Interviewer: What chemical problem does this site on the bacterial RNA polymerase sigma factor SigV pose?

Designer: It mixes greasy isoleucine and leucine side chains with a run of tyrosines and several charged groups. A binder has to cover the nonpolar surface while accommodating the polar neighbors. Structures and outcomes here are computed, not measured, and each effect comes from comparing modelled interfaces.

Interviewer: The target sequence is: MDIVKLVKKSKKGNDIAFSTLIKNYEKDLYRVAIAITKNNEDALDCIQETILKAYTNIKNLRQEKYFKTWLIKILINQCNYTVEKNRKSSNCFNENIHNSYMDNSAEIEIKSIINNLEEELKILIILYYYEDMGISDISEILKIPKGTIKSRLSRARGKLKEMIDIN

The starting minibinder, 67 residues long, is: DREFRELLAGLERLLERAPLSRRERLEVAELFYVIARSEYRRSGGRMDPELFAEYREIFEREARAAQ

Predicted complex (target, then binder):
């Protein structure tokens, strides 16, 4: 899959090329969106808004090779906006706490391993390792100092090692 | 790299002994693969390519099993 070629075609108005790009990143978009919104409906809504914004603004992307990072930046901004909007209008944060307790008390599962990590560590694991984002890009979008990102990633690896070494 | 050999051994024990669903096996294999991949890319050749290949093979095996 030649991402740069598809981005260039999309900038020229090729809707099939744009749809192919989005399909290629659907799993990445969902992984990031659900990590931020913690709500499936909100995650899907954020993804839809992100696709619309990407479609209308792809001509403004000067370096086609950075499409993935550019797309994820749009998504994170959209998710933060949605979380903040929903917090102000309904103050509905409490429901997610109950579900987390029940899941975390179960047997050792991979979601339990990641869920035992602090929220500040989980998003960094996703952006840095899964999405392959550079420290500078993560620092810019999350407004976290580069040194803090590095130390949190190191701490996350240490916790994973501790969990594996238990047995 | 000693750290990553220890993590690989731990991953293998986890997949062998824990009562994980096929989805859970794939998720843990992917997690360790993406961490190893990041180290391999940043090491400039210092990480043993055969060690990295073991992480990739475990992930690919679990991905096939989850189809």
């Amino acid at each position: 899959m030649d991402i740069v070629k598809l981005v260039k075609k999309s900038k020229k108005g090729n809707d099939i090329a744009f749809s192919t790009l989005i399909k290629n990143y659907e799993k990445d978009l969902y992984r990031v969106a659900i990590a931020i919104t913690k709500n499936n409906e909100d995650a899907l809504d954020c993804i839809q808004e992100t696709i619309l914004k990407a479609y209308t603004n792809i001509k403004n992307l000067r370096q086609e090779k950075y499409f993935k990072t550019w797309l994820i930046k749009i998504l994170i901004n959209q998710c933060n906006y949605t979380v903040e909007k929903n917090r102000k209008s309904s103050n509905c944060f409490n429901e997610n706490i109950h579900n987390s307790y029940m899941d975390n008390s179960a047997e050792i599962e991979i979601k339990s391993i990641i869920n035992n990590l602090e929220e500040e560590l989980k998003i960094l694991i996703i952006l840095y390792y899964y999405e392959d984002m550079g420290i500078s890009d993560i620092s810019e979008i999350l407004k976290i100092p580069k040194g803090t990102i590095k130390s949190r990633l190191s701490r996350a690896r240490g916790k994973l090692k501790e969990m594996i070494d238990i047995n | 790299d000693r750290e990553f050999r220890e993590l690989l051994a731990g991953l293998e024990r986890l997949l062998e002994r824990a009562p994980l669903s096929r989805r859970e096996r794939l998720e843990v294999a992917e997690l360790f693969y993406v961490i190893a991949r990041s180290e391999y890319r940043r090491s400039g050749g210092r990480m043993d390519p055969e060690l990295f290949a073991e992480y990739r093979e475990i992930f690919e095996r679990e991905a096939r099993a989850a189809q």

How do they meet?

Designer: The binder's first helix lies against target Lys161 and Ile164. Its second covers target Ile114, Leu160 and Tyr128 through Tyr130, with salt bridges to Arg31 and Asp132. Apart from that Arg31, every target residue we discuss is numbered above 100, and every binder residue below. Each variant is compared with the parent, the best design so far.

Interviewer: What does G10I+L14M do in the first helix?

Designer: It underperforms badly in silico. Ile10 reaches target Lys161 and Ile164, where glycine hardly made contact, but Met14 gives up leucine's hold on Ile164 and only grazes Met163. Binder Phe32 loses Ile164 too, so the new bulk may disturb packing around that residue.

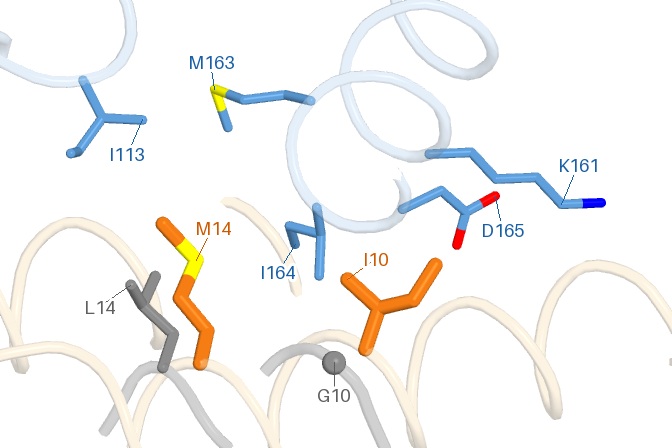
G10I+L14M near target Lys161, Met163 and Ile164, with old side chains gray, new ones orange and target residues blue. Here and below, any dashes link polar atoms that lie close in one sampled model; the discussion ignores those that don't recur across predictions.

Interviewer: And E24H+S38Y+R42I in the second helix?

Designer: That is a much poorer predicted binder. Tyr38 adds a hydrogen bond to target Tyr128, but Ile42 loses arginine's hydrogen bond and packing with the same ring. Position 24 has no stable contact either way. The new aromatic contact apparently cannot offset the disruption.

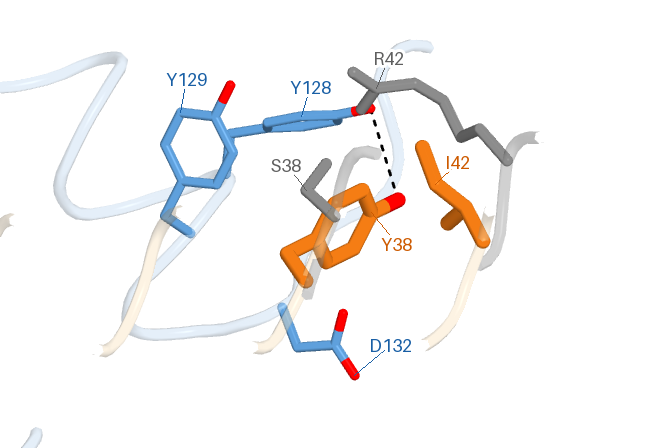
S38Y+R42I beside target Tyr128, Tyr129 and Asp132.

Interviewer: How about R13I+E24L+E27Q?

Designer: It performs about like the parent in silico. Leu24 finds target Glu107, Ile110 and Lys111, while positions 13 and 27 shed faint contacts. Binder Glu30 loses its salt bridge to target Arg31, and binder Leu31 leaves Tyr130, so gains and losses may cancel.

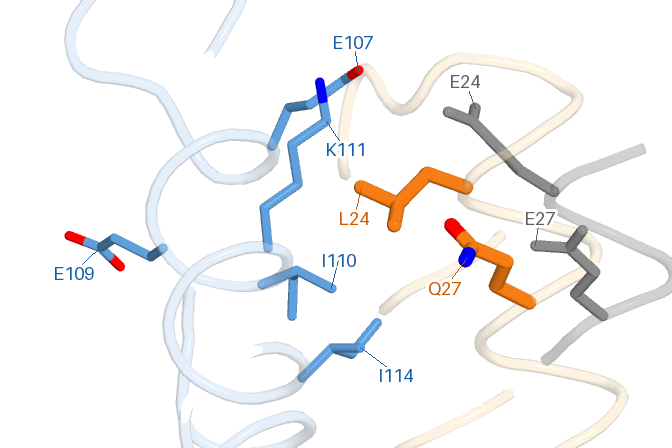
E24L+E27Q near target Glu107, Ile110 and Lys111.

Interviewer: What happens with V28K+F32L+R42F?

Designer: Predicted binding is far poorer, and the complex has no reliable arrangement. The swaps shrink Phe32, which lay against target Ile164, remove Arg42's ability to hydrogen-bond to Tyr128, and add a charge at noncontacting position 28. Any of these could contribute.

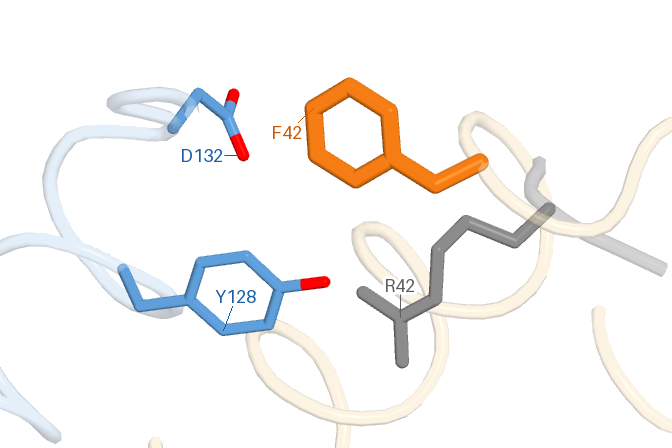
R42F with target Tyr128 and Asp132.

Interviewer: What about L14Y+E24R?

Designer: This variant outperforms the start in silico and becomes the parent. Tyr14 keeps the contact with target Ile164. Arg24, unlike glutamate, lies along Ile110, Lys111 and Ser112 and hydrogen-bonds to the Lys111 backbone. Binder Phe32 also gains Leu160. Broader coverage plausibly helps, though neither swap can claim the credit alone.

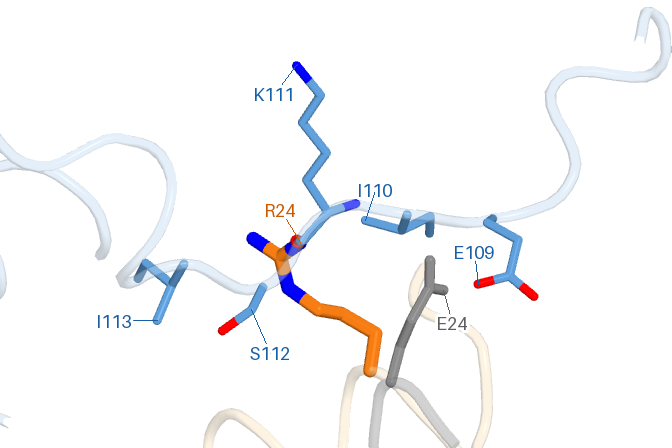
E24R beside target Ile110, Lys111 and Ser112.

Interviewer: On that parent, what does L7M+G10R+R23E give?

Designer: There is no real change in predicted binding. Met7 touches target Lys161 as leucine did, and Glu23 drops a faint contact with Ile110. Arg10 hydrogen-bonds to the Lys161 backbone, rests against Ile164 and forms a salt bridge with Asp165. The contacts don't explain why that brings no gain.

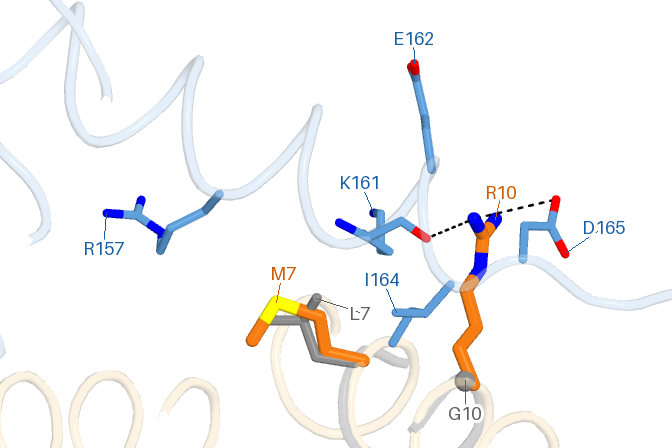
L7M+G10R near target Lys161, Ile164 and Asp165.

Interviewer: And R23K+L31H+F32H?

Designer: It underperforms by a wide margin in silico, with no dependable placement on the target. In the parent, Leu31 covers target Ile114, Tyr130 and Leu160, and Phe32 covers Leu160 and Ile164. Burying polar histidines there probably costs more than the conservative swap at peripheral position 23.

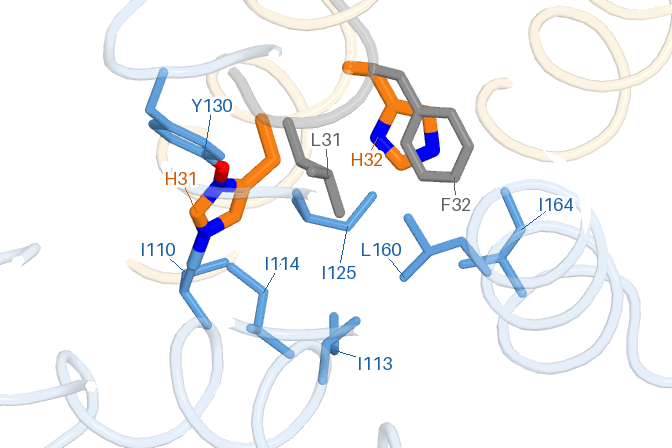
L31H+F32H among target Ile114, Tyr130, Leu160 and Ile164.

Interviewer: Where does R24Q+S38E+R42H land?

Designer: Level with the parent in silico. Gln24 only brushes target Lys111. His42 stays against Tyr128 but loses arginine's hydrogen bond and its salt bridge to Asp132. Glu38 touches Tyr128 and Tyr129, though near Asp132's like charge. Binder Glu39 may compensate through new bonds to Tyr129 and Arg157.

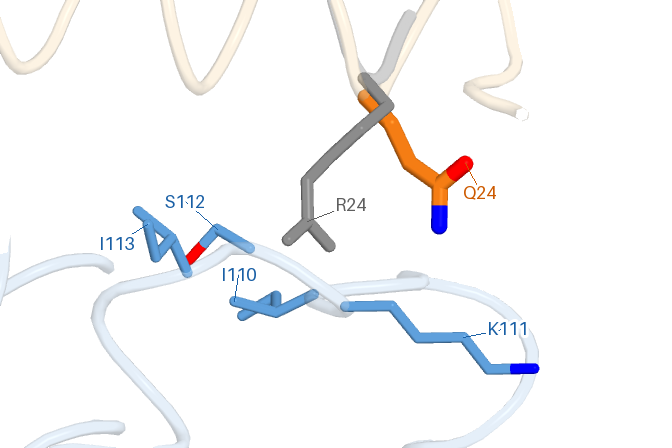
R24Q beside target Ile110, Lys111 and Ser112.

Interviewer: What does G10R+R22P do?

Designer: Predicted binding holds steady. Arg10 again bonds to target Asp165 and the Lys161 backbone, but it also sits near that lysine's positive charge, which may offset the attraction. Position 22 stays clear of the target as arginine or proline.

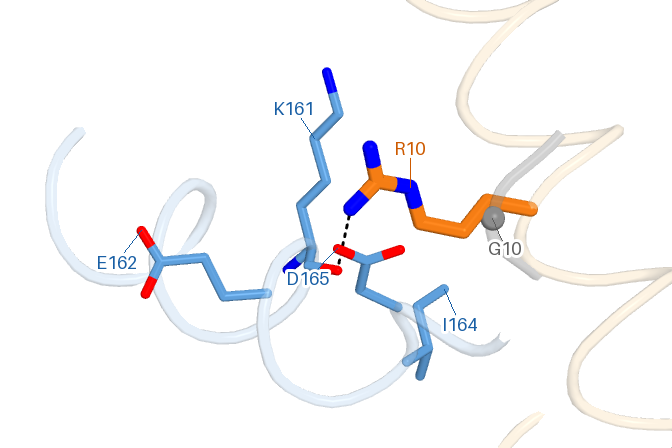
G10R with target Lys161, Ile164 and Asp165.

Interviewer: How does R13E+Y14N+R41K fare?

Designer: It is a poorer predicted binder. Glu13 forfeits arginine's salt bridge to target Asp165, and the shorter Lys41 fails to keep the one to Asp132. Asn14 still touches Ile164 and hydrogen-bonds to its backbone, but binder Glu6 loses Lys161. Weaker charge pairing is a likely cause.

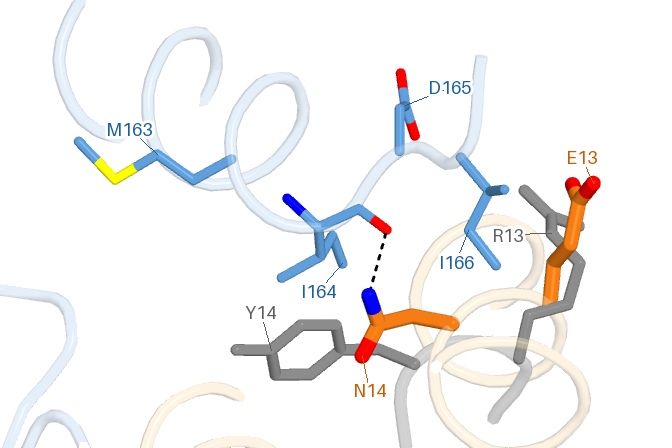
R13E+Y14N near target Ile164, Asp165 and Ile166.

Interviewer: And R24F+V34E?

Designer: That pair underperforms sharply in silico. Phe24 lies against target Lys111, Ser112 and Ile113 but cannot make arginine's hydrogen bond. Glu34 keeps Tyr130 and loses Tyr129. Since Gln24 was tolerated without that bond, I suspect the carboxylate placed against the tyrosine rings.

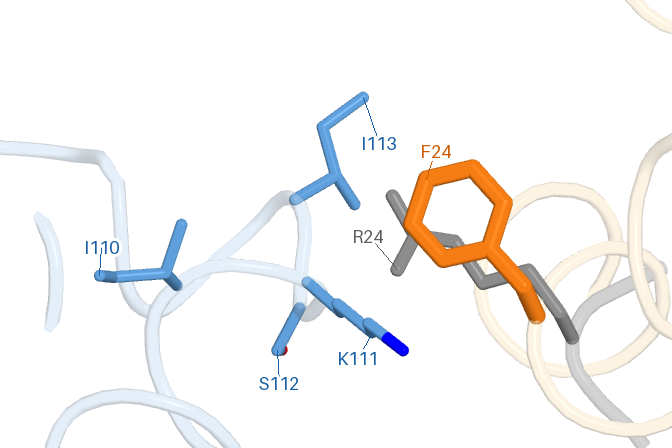
R24F beside target Lys111, Ser112 and Ile113.

Interviewer: What about V34M+S38Y?

Designer: It is a far poorer predicted binder. Met34 only skims target Tyr129 and Tyr130, where valine fitted snugly, while Tyr38 spreads over Tyr128, Tyr129 and Asp132. Binder Glu30 loses Tyr130 as well. Both variants with Tyr38 fall heavily, hinting that its ring hinders the helix from seating.

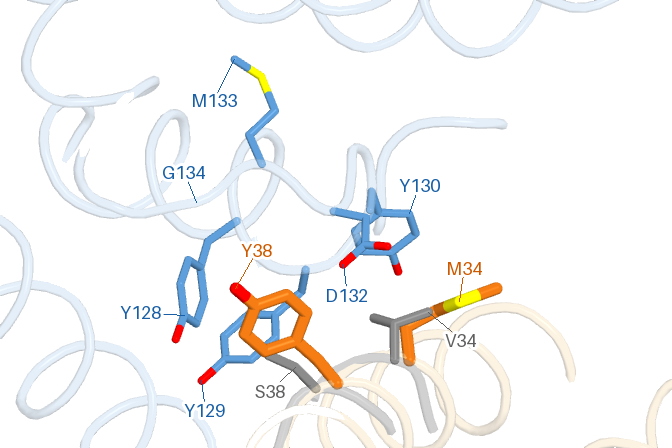
V34M+S38Y facing target Tyr128, Tyr129, Tyr130 and Asp132.

Interviewer: What comes of R23I+R24Q+V34G?

Designer: It roughly matches the parent in silico. Ile23 makes no lasting contact, and Gln24 keeps the hydrogen bond to the target's Lys111 backbone. Gly34 gives up most of valine's packing, but binder Leu31 picks up Tyr129 and the Glu27 backbone bonds to Tyr130. Position 34 may accept shrinking more readily than extra length or charge.

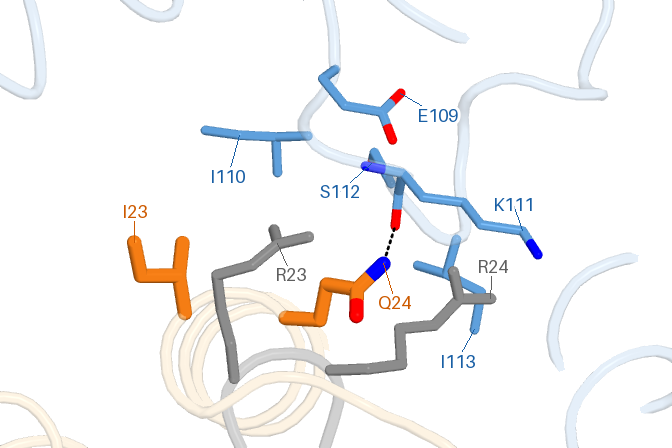
R23I+R24Q near target Ile110, Lys111 and Ser112.

Interviewer: And L7I+E30Q+I35F?

Designer: Predicted binding is much poorer. Ile7 and Gln30 retain their respective contacts with target Lys161 and Tyr130. Phe35 keeps Tyr129 and Arg157 and adds Ile125 and Leu160. The ring might be too bulky, but the contacts alone don't account for the drop.

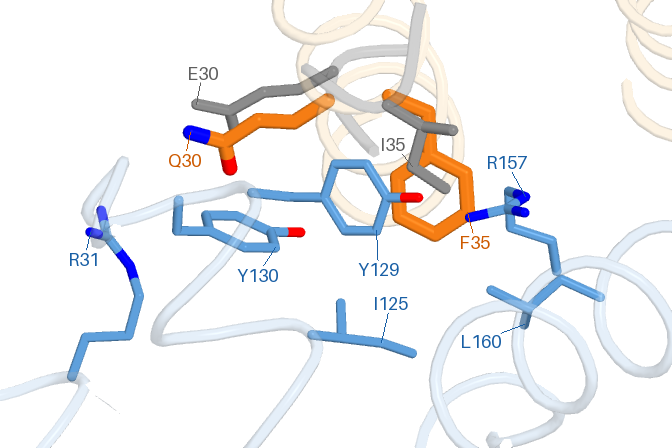
E30Q+I35F among target Ile125, Tyr129, Tyr130, Arg157 and Leu160.

Interviewer: What does E3D+E6L+G10A do?

Designer: It neither outperforms nor underperforms appreciably in silico. Asp3 and Leu6 lose the glutamates' salt bridges to target Arg157 and Lys161, while Ala10 settles against Ile164 and Asp165. Either those bridges contribute little or the added methyl makes up for them.

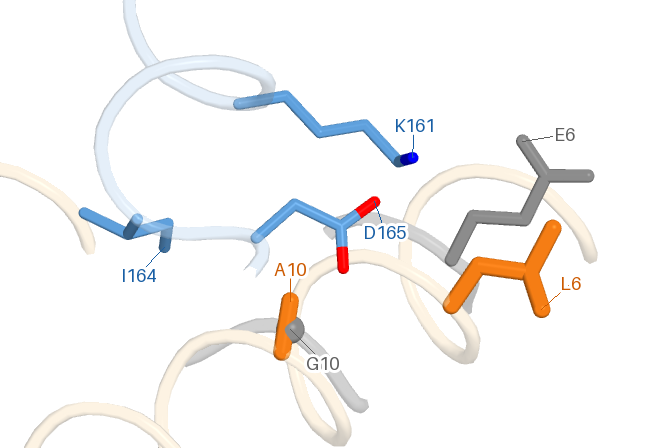
E6L+G10A near target Lys161, Ile164 and Asp165.

Interviewer: How about E6F+Y14D+L31V?

Designer: It underperforms severely in silico, and the binder shifts position. Val31 keeps only target Ile114, losing Tyr130 and Leu160. Phe6 loses the salt bridge to Lys161; Asp14 forms one instead, but sits near the negative Asp165. An underfilled center and a charge beside Ile164 could both contribute.

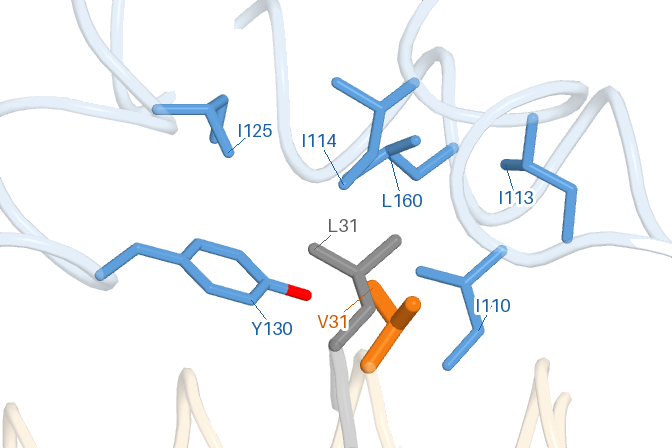
L31V among target Ile114, Tyr130 and Leu160.

Interviewer: And L7E+F32M?

Designer: The result is a much poorer predicted binder. Glu7 trades contact with target Lys161 for a salt bridge to Arg157, and Met32 loses both Leu160 and Ile164. A flexible chain seems a poor substitute for the broad ring, although Glu7 may share the blame.

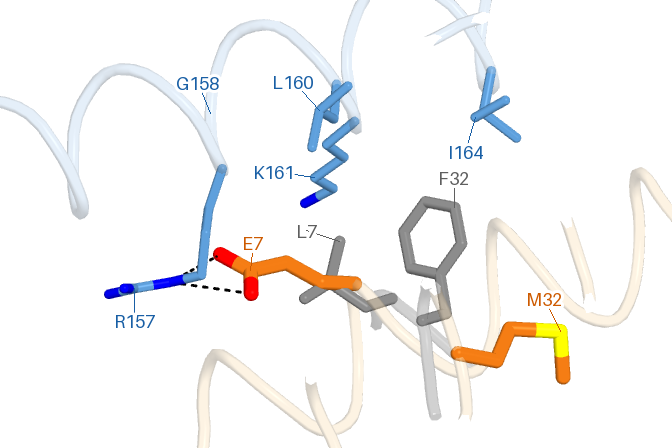
L7E+F32M near target Arg157, Leu160, Lys161 and Ile164.

Interviewer: What does L7M+G10R+R24E give?

Designer: It outperforms the parent in silico and is carried forward. Arg10 again touches target Ile164 and bonds to Asp165 and the Lys161 backbone. Met7 only grazes Lys161 and Ile164, and Glu24 loses nearly all of arginine's contacts. L7M+G10R brought no gain alongside R23E, so the charges at 23 and 24 may matter, but the contacts don't show how.

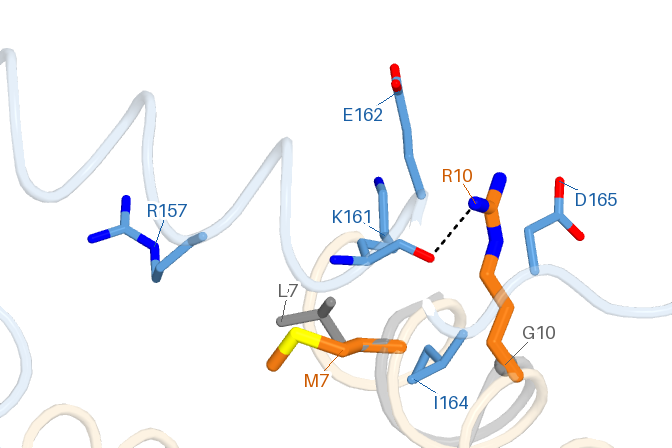
L7M+G10R with target Lys161, Ile164 and Asp165.

Interviewer: Which design is best overall?

Designer: That last one, a far better predicted binder than the start, with a confidently modelled interface. It carries L7M+G10R+L14Y, and position 24 is back to its original glutamate.

Its sequence is: DREFREMLARLERYLERAPLSRRERLEVAELFYVIARSEYRRSGGRMDPELFAEYREIFEREARAAQ

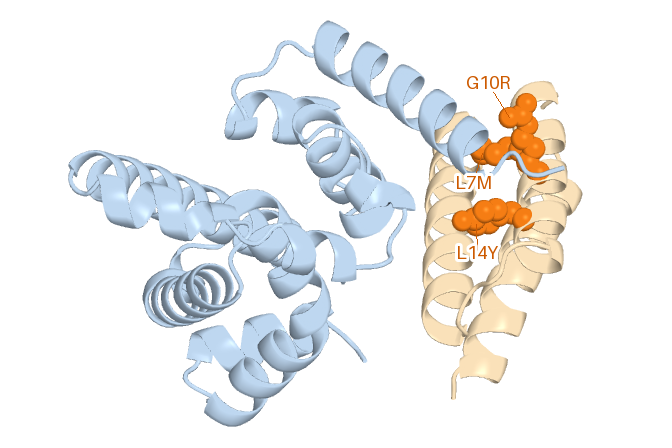
The whole final complex, with the target pale blue, the binder pale orange and side chains that differ from the start as orange spheres.

Interviewer: So what does this target want from a binder?

Designer: The predictions favor a nonpolar center, with binder Leu31 and Phe32 covering target Ile113, Ile114, Leu160 and Ile164, and Leu31 also meeting Tyr130. Every variant altering either falls steeply, always with other swaps present. Along target Tyr129, they favor modest side chains: Val34, Ile35 and Ser38.

Around that center, they favor binder Tyr14 against target Ile164 and Ile166, Arg10 paired with Asp165, Arg41 paired with Asp132, and Arg42 hydrogen-bonding to Tyr128. Binder Glu3 and Glu6 complement target Arg157 and Lys161 but appear replaceable, and position 24 accepts varied chemistry.

They argue against polar or smaller residues at 31 and 32, long or charged ones at 34, aromatic bulk at 35 and 38, and small polar ones at 14. These lessons come from combined swaps, and throughout them extra contacts alone do not ensure a better predicted binder.